The target was an Asp23/Gls24 family envelope stress response protein from Ruania, and the binder was a nanobody (VHH) of 115 residues. The modelled site lay mostly on the target's helices, where leucines sat among charged and polar side chains, and extended onto neighbouring loops.

Target sequence: MAEVPGTTTIADRVIVRLAEQAAAEASRDGRTGDRPKTRAHADVAGQRARVQVETSTYWPEPVATAGARIAERVRHDLAVLAQVRADHVEVKVVTVLPPSAPIARSIR

Starting nanobody: QLQLVESGGGLVQAGGSMRLSCAASRNIDNYLMGWHRQAPGKQRELVAKIGNDLTAYADSVKGRFTISRDNTKNTVYLQMNSLKVEDTAVYYCAAFDLSSSDDYWGQGTQVTVSS

Residues are numbered sequentially along each chain, without an antibody numbering scheme. At the start, the binder's CDR2 loop lay around target L81, while its CDR3 loop faced target R17, L18, Q21 and R35. Nothing was measured in a laboratory: every structure, and every verdict on a mutation, came from computation.

## Mutant 1: F96->G

The affinity prediction for F96->G was a steep decline from the starting design. In CDR3, the phenylalanine had rested against target Q21, and with glycine the nanobody could not be placed reliably on the target. Removing the side chain probably cost that packing and made the base of the loop more flexible.

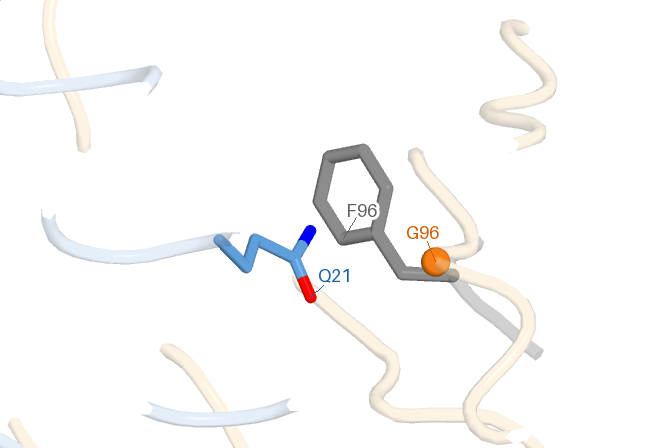
F96->G beside target Q21, with the old side chain in gray, the new residue in orange and the target in blue. Here and below, any dashes link polar atoms that lie close in one sampled model; only those that persist from model to model count as bonds in the text.

## Mutant 2: K49->R

Benchmarked against the best design so far, K49->R ranked far lower for predicted binding. This CDR2 lysine had formed salt bridges with target E25 and D77, touching L81 and lying near the positive R73. Arginine kept the charge but gave no dependable complex, perhaps because its broad guanidinium group fitted poorly among these neighbours.

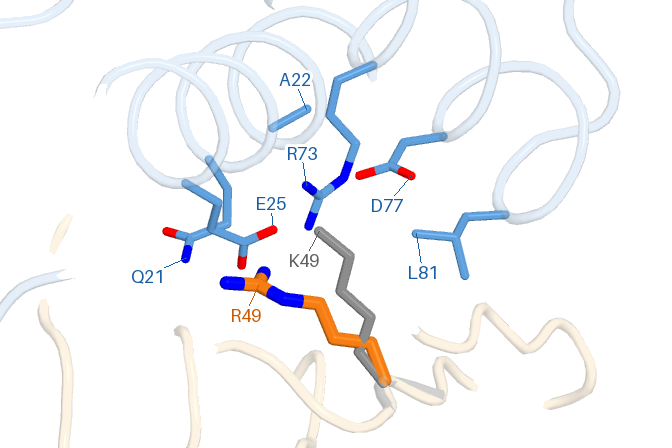
K49->R overlaid on the earlier pose, with target Q21, A22, E25, R73, D77 and L81.

## Mutant 3: S100->F

When S100->F was introduced, predicted binding held about steady, and serine was kept. Both residues hydrogen-bonded to target R17 through the CDR3 backbone. A main-chain contact needs no particular side chain, which may explain why so large a change was tolerated.

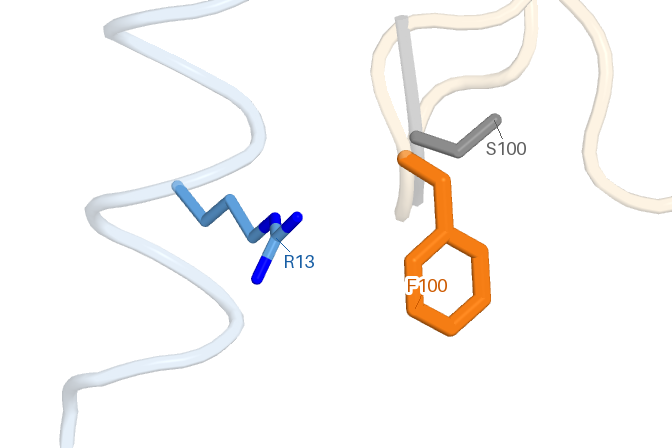
S100->F, shown with target R13.

## Mutant 4: G51->P

For G51->P, computed affinity fell far below that of the best design so far. The CDR2 glycine had only grazed target L81, too little contact to explain why the mutant's placement became uncertain. Proline restricts the backbone and may have distorted the loop.

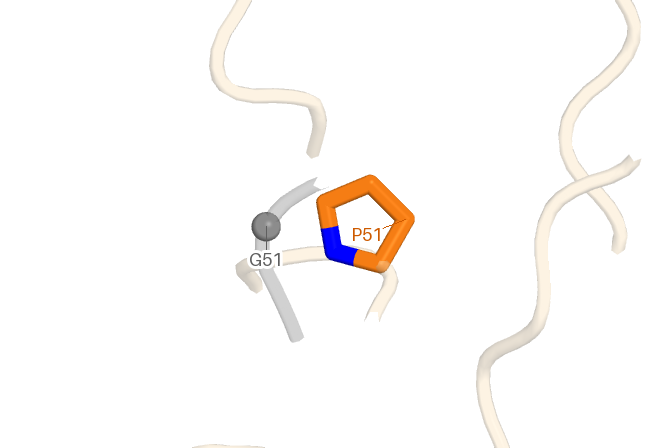
G51->P, with no target residue near enough to draw.

## Mutant 5: S101->W

Set against the best design so far, S101->W ranked much lower for modelled binding. The serine, in CDR3, had made only glancing contact with target R17 and R35. No trustworthy arrangement emerged with tryptophan, whose indole ring may have been too bulky for this spot.

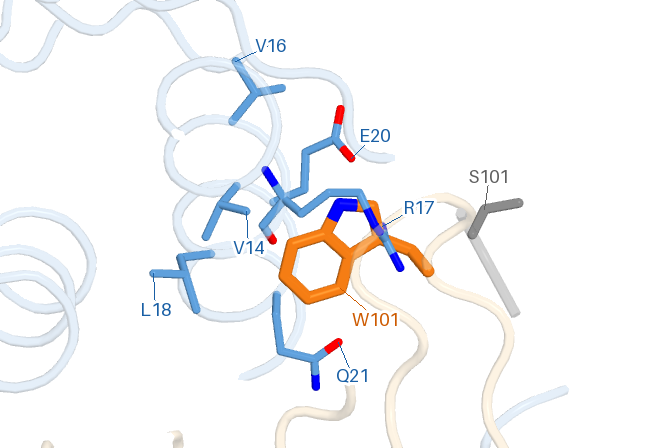
S101->W overlaid on the earlier pose, with target V14, V16, R17, L18, E20 and Q21.

## Mutant 6: D97->W

Introducing D97->W led to much looser predicted binding. The CDR3 aspartate had scarcely reached target R17, yet tryptophan left the complex poorly defined. With so little direct contact to lose, a change in loop shape was a plausible cause.

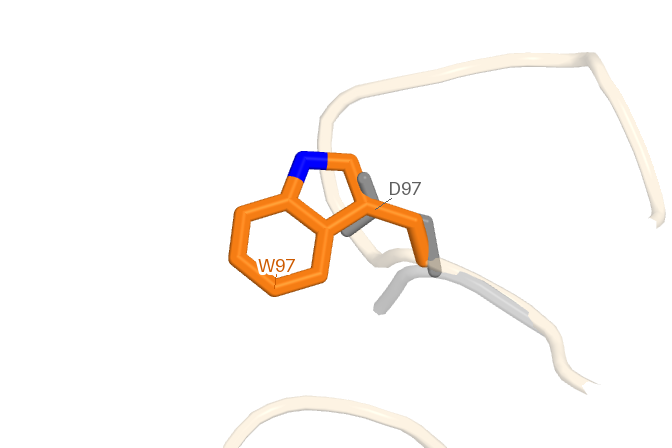
D97->W overlaid on the earlier pose, with no target residue near enough to draw.

## Mutant 7: D97->T

Expected affinity for D97->T dropped sharply from the best design so far. Threonine is close in size to the aspartate that had brushed target R17, but it too gave no reliable binding geometry. Bulk alone therefore seemed an incomplete explanation, and branching next to the backbone may also have disturbed CDR3.

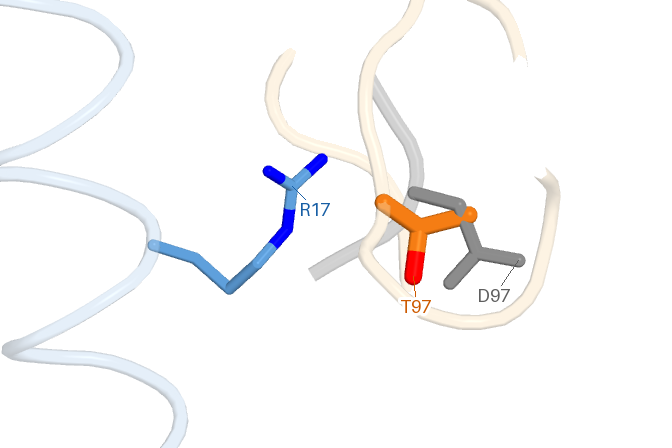
D97->T overlaid on the earlier pose, with target R17.

## Mutant 8: D103->H

Compared with the best design so far, D103->H ranked far lower for predicted binding. This CDR3 aspartate had formed a salt bridge with target R35. Histidine offers no negative charge to an arginine, which probably contributed to the lack of a convincing complex.

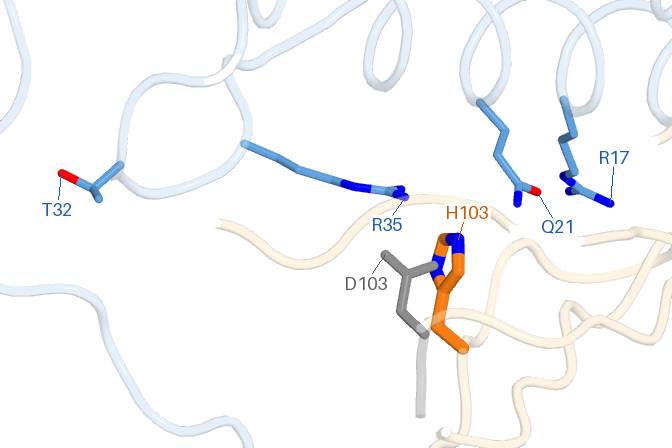
D103->H among target R17, Q21, T32 and R35.

## Mutant 9: T55->L

With T55->L in place, modelled binding became much looser. The CDR2 threonine had lightly touched target V80 and L81, and the leucine mutant could not be positioned with confidence. A more hydrophobic residue might have been expected to suit those neighbours, and the contacts did not explain the loss.

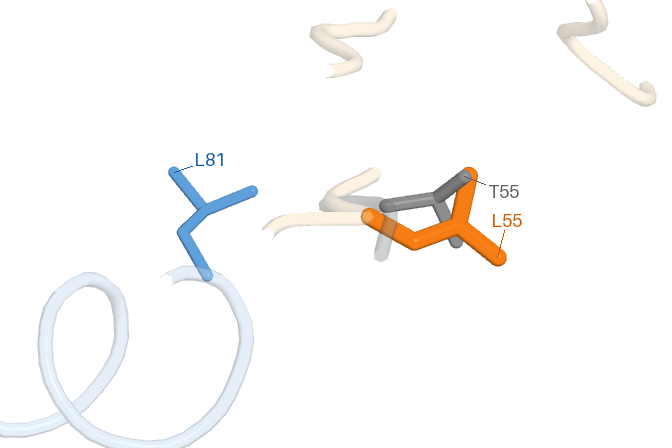
T55->L overlaid on the earlier pose, with target L81.

## Mutant 10: L54->F

The prediction for L54->F was a large loss of affinity relative to the best design so far. In CDR2, the leucine had nestled against target L81 and Q83. Phenylalanine preserved the hydrophobic character but left the binding mode unresolved, suggesting that a larger, flat ring fitted this surface poorly.

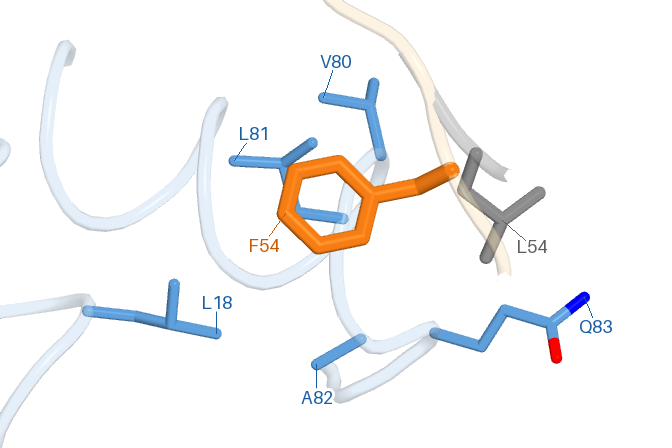
L54->F overlaid on the earlier pose, with target L18, V80, L81, A82 and Q83.

## Mutant 11: F96->M

Benchmarked against the best design so far, F96->M ranked much lower for computed binding. A flexible chain replaced the ring that had leaned on target Q21, and no credible complex resulted. Hydrophobicity alone was apparently insufficient at this CDR3 position.

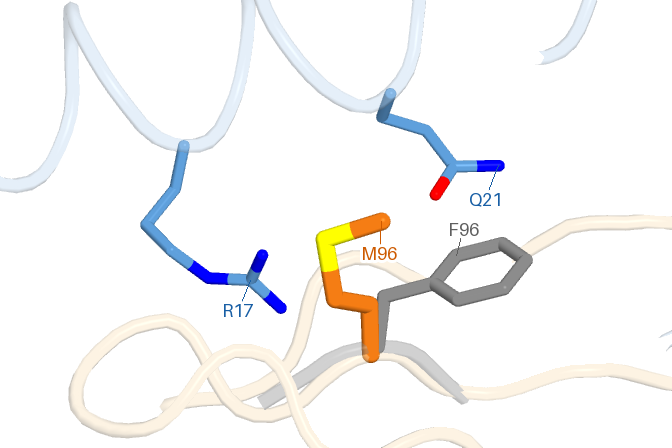
F96->M overlaid on the earlier pose, with target R17 and Q21.

## Mutant 12: F96->S

When F96->S was introduced, predicted binding was looser, though the loss was smaller than with glycine or methionine. Serine exchanged the ring's packing on target Q21 for a hydrogen bond to the same residue, and binder L98 gained contact with target R17. The new bond may not have repaid the lost packing and the cost of taking a hydroxyl out of water.

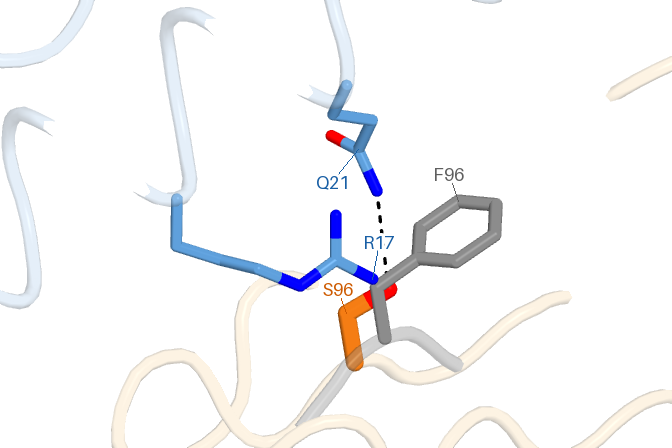
F96->S beside target R17 and Q21.

## Mutant 13: F96->A

The affinity prediction for F96->A was a large improvement over the best design so far, and the mutation was carried forward. Alanine still packed against target Q21. Elsewhere, the binder's framework residue L46 came to rest on target E25, while target R17 gained a hydrogen bond from the backbone of binder D102 and a salt bridge with binder D103.

A methyl group probably let the surfaces settle closer while preserving a nonpolar contact. On that reading, phenylalanine and methionine took up too much room, serine was too polar, and glycine offered nothing to pack.

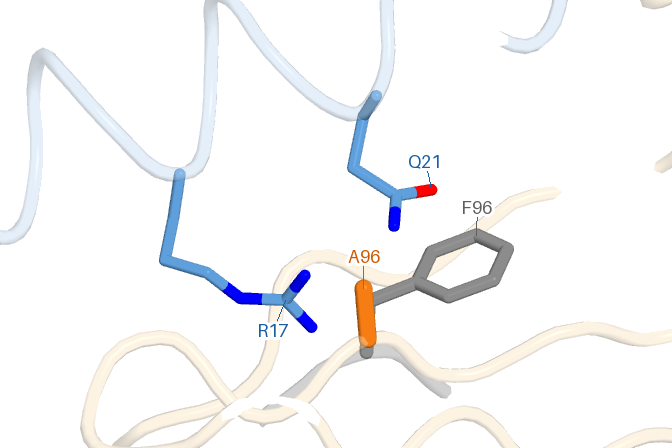
F96->A beside target R17 and Q21.

## Mutant 14: D97->K

Against the best design so far, now carrying A96, D97->K ranked far lower for predicted binding. In this background the backbone of D97 had hydrogen-bonded to target R17. Lysine brought a long, positive side chain near that arginine, and repulsion or a reshaped loop could explain why no reliable placement was found.

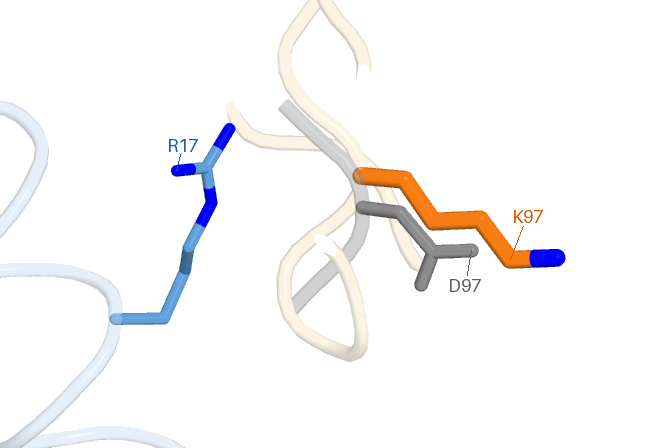
D97->K, shown with target R17.

## Mutant 15: A56->N

Introducing A56->N greatly loosened computed binding. The methyl group of this CDR2 alanine had lain against target L81, whereas asparagine left the complex uncertain. A larger, polar amide was probably a poor partner for the leucine's hydrocarbon surface.

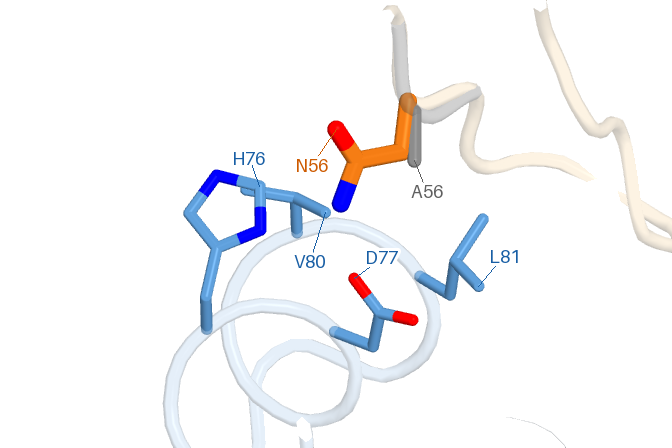
A56->N overlaid on the earlier pose, with target H76, D77, V80 and L81.

## Mutant 16: K49->H

For K49->H, expected affinity declined steeply from the best design so far, and no well-defined complex emerged. Shorter than lysine and mostly neutral, histidine was unlikely to bridge target E25 and D77. Together with the arginine mutant, this suggested that the site needed both the charge and the slender reach of lysine.

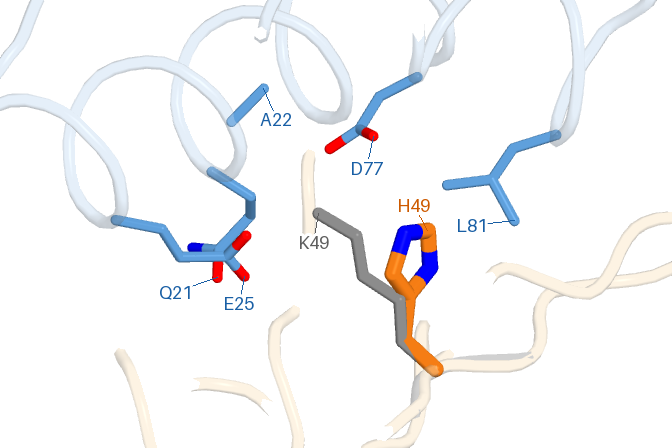
K49->H overlaid on the earlier pose, with target Q21, A22, E25, D77 and L81.

## Mutant 17: L54->N

Set beside the best design so far, L54->N ranked much lower for modelled binding. Asparagine still touched target L81 and added a hydrogen bond to its backbone, but lost the leucine's contact with Q83. Binder K49 also no longer sat close to the like charge of target R73. Neither apparent benefit was enough, probably because the leucine's nonpolar fit mattered more.

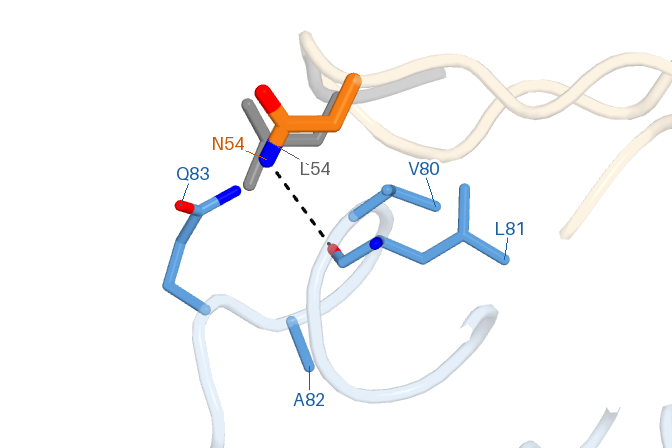
L54->N among target V80, L81, A82 and Q83.

## Mutant 18: D97->N

When D97->N was introduced, predicted binding became tighter than in the best design so far, and the mutation was kept. The backbone hydrogen bond to target R17 was present before and after, so that contact did not explain the gain. Unlike tryptophan, threonine or lysine, asparagine closely matches the shape of aspartate. It may have preserved the loop while removing a charge that was costly to hold near the interface.

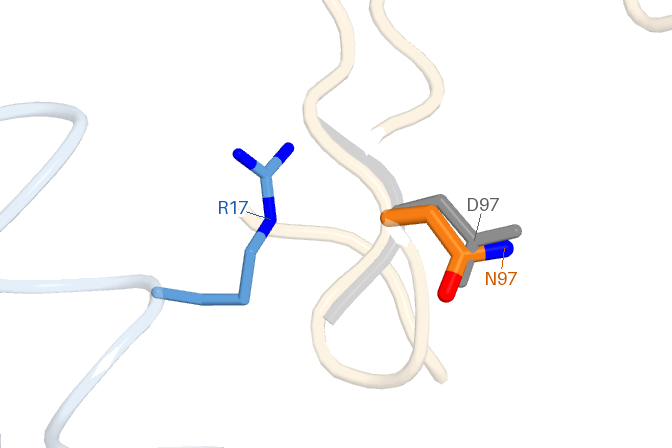
D97->N, shown with target R17.

## What the predictions favored

The best design overall was F96->A + D97->N, which ranked far above the start for predicted binding and had a confidently modelled interface.

Final nanobody: QLQLVESGGGLVQAGGSMRLSCAASRNIDNYLMGWHRQAPGKQRELVAKIGNDLTAYADSVKGRFTISRDNTKNTVYLQMNSLKVEDTAVYYCAAANLSSSDDYWGQGTQVTVSS

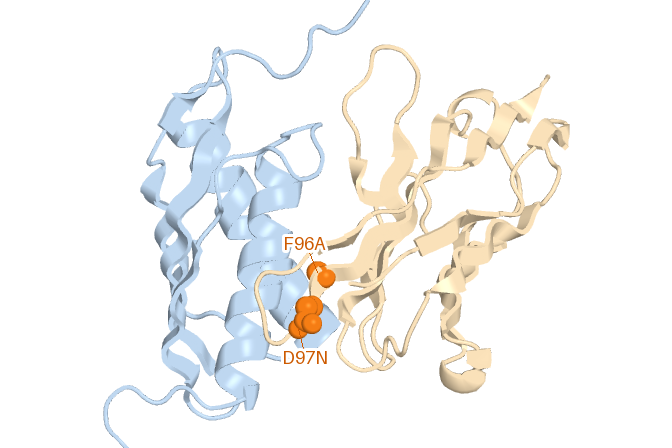
The final complex, with the target in pale blue, the binder in pale orange and the side chains from F96->A + D97->N as orange spheres.

Around target L81, the predictions favored closely fitting aliphatic side chains in CDR2, leucine at 54 and alanine at 56, together with lysine at 49 to bridge target E25 and D77. The binder's framework residues H36 and L46 added packing against E25.

Along the target helix bearing R17 and Q21, they favored a small nonpolar residue at binder position 96, asparagine at 97 and an acid at 103, which in the final complex paired with R17 and hydrogen-bonded to Q21. The binder's backbone at 97, 100 and 102 also held R17. Binder L32 covered target L18 and Q21, and binder L98 met target V14.

The predictions disfavored arginine or histidine at binder position 49, proline at 51, an aromatic ring at 54, an amide at 54 or 56, and the bulkier residues tried at 55 and 101. They also argued against glycine, serine or a large side chain at 96, departures from an aspartate-like shape at 97, and histidine in place of the acid at 103. At this site, side-chain size and shape appeared to count for more than staying within a chemical class or adding a single hydrogen bond.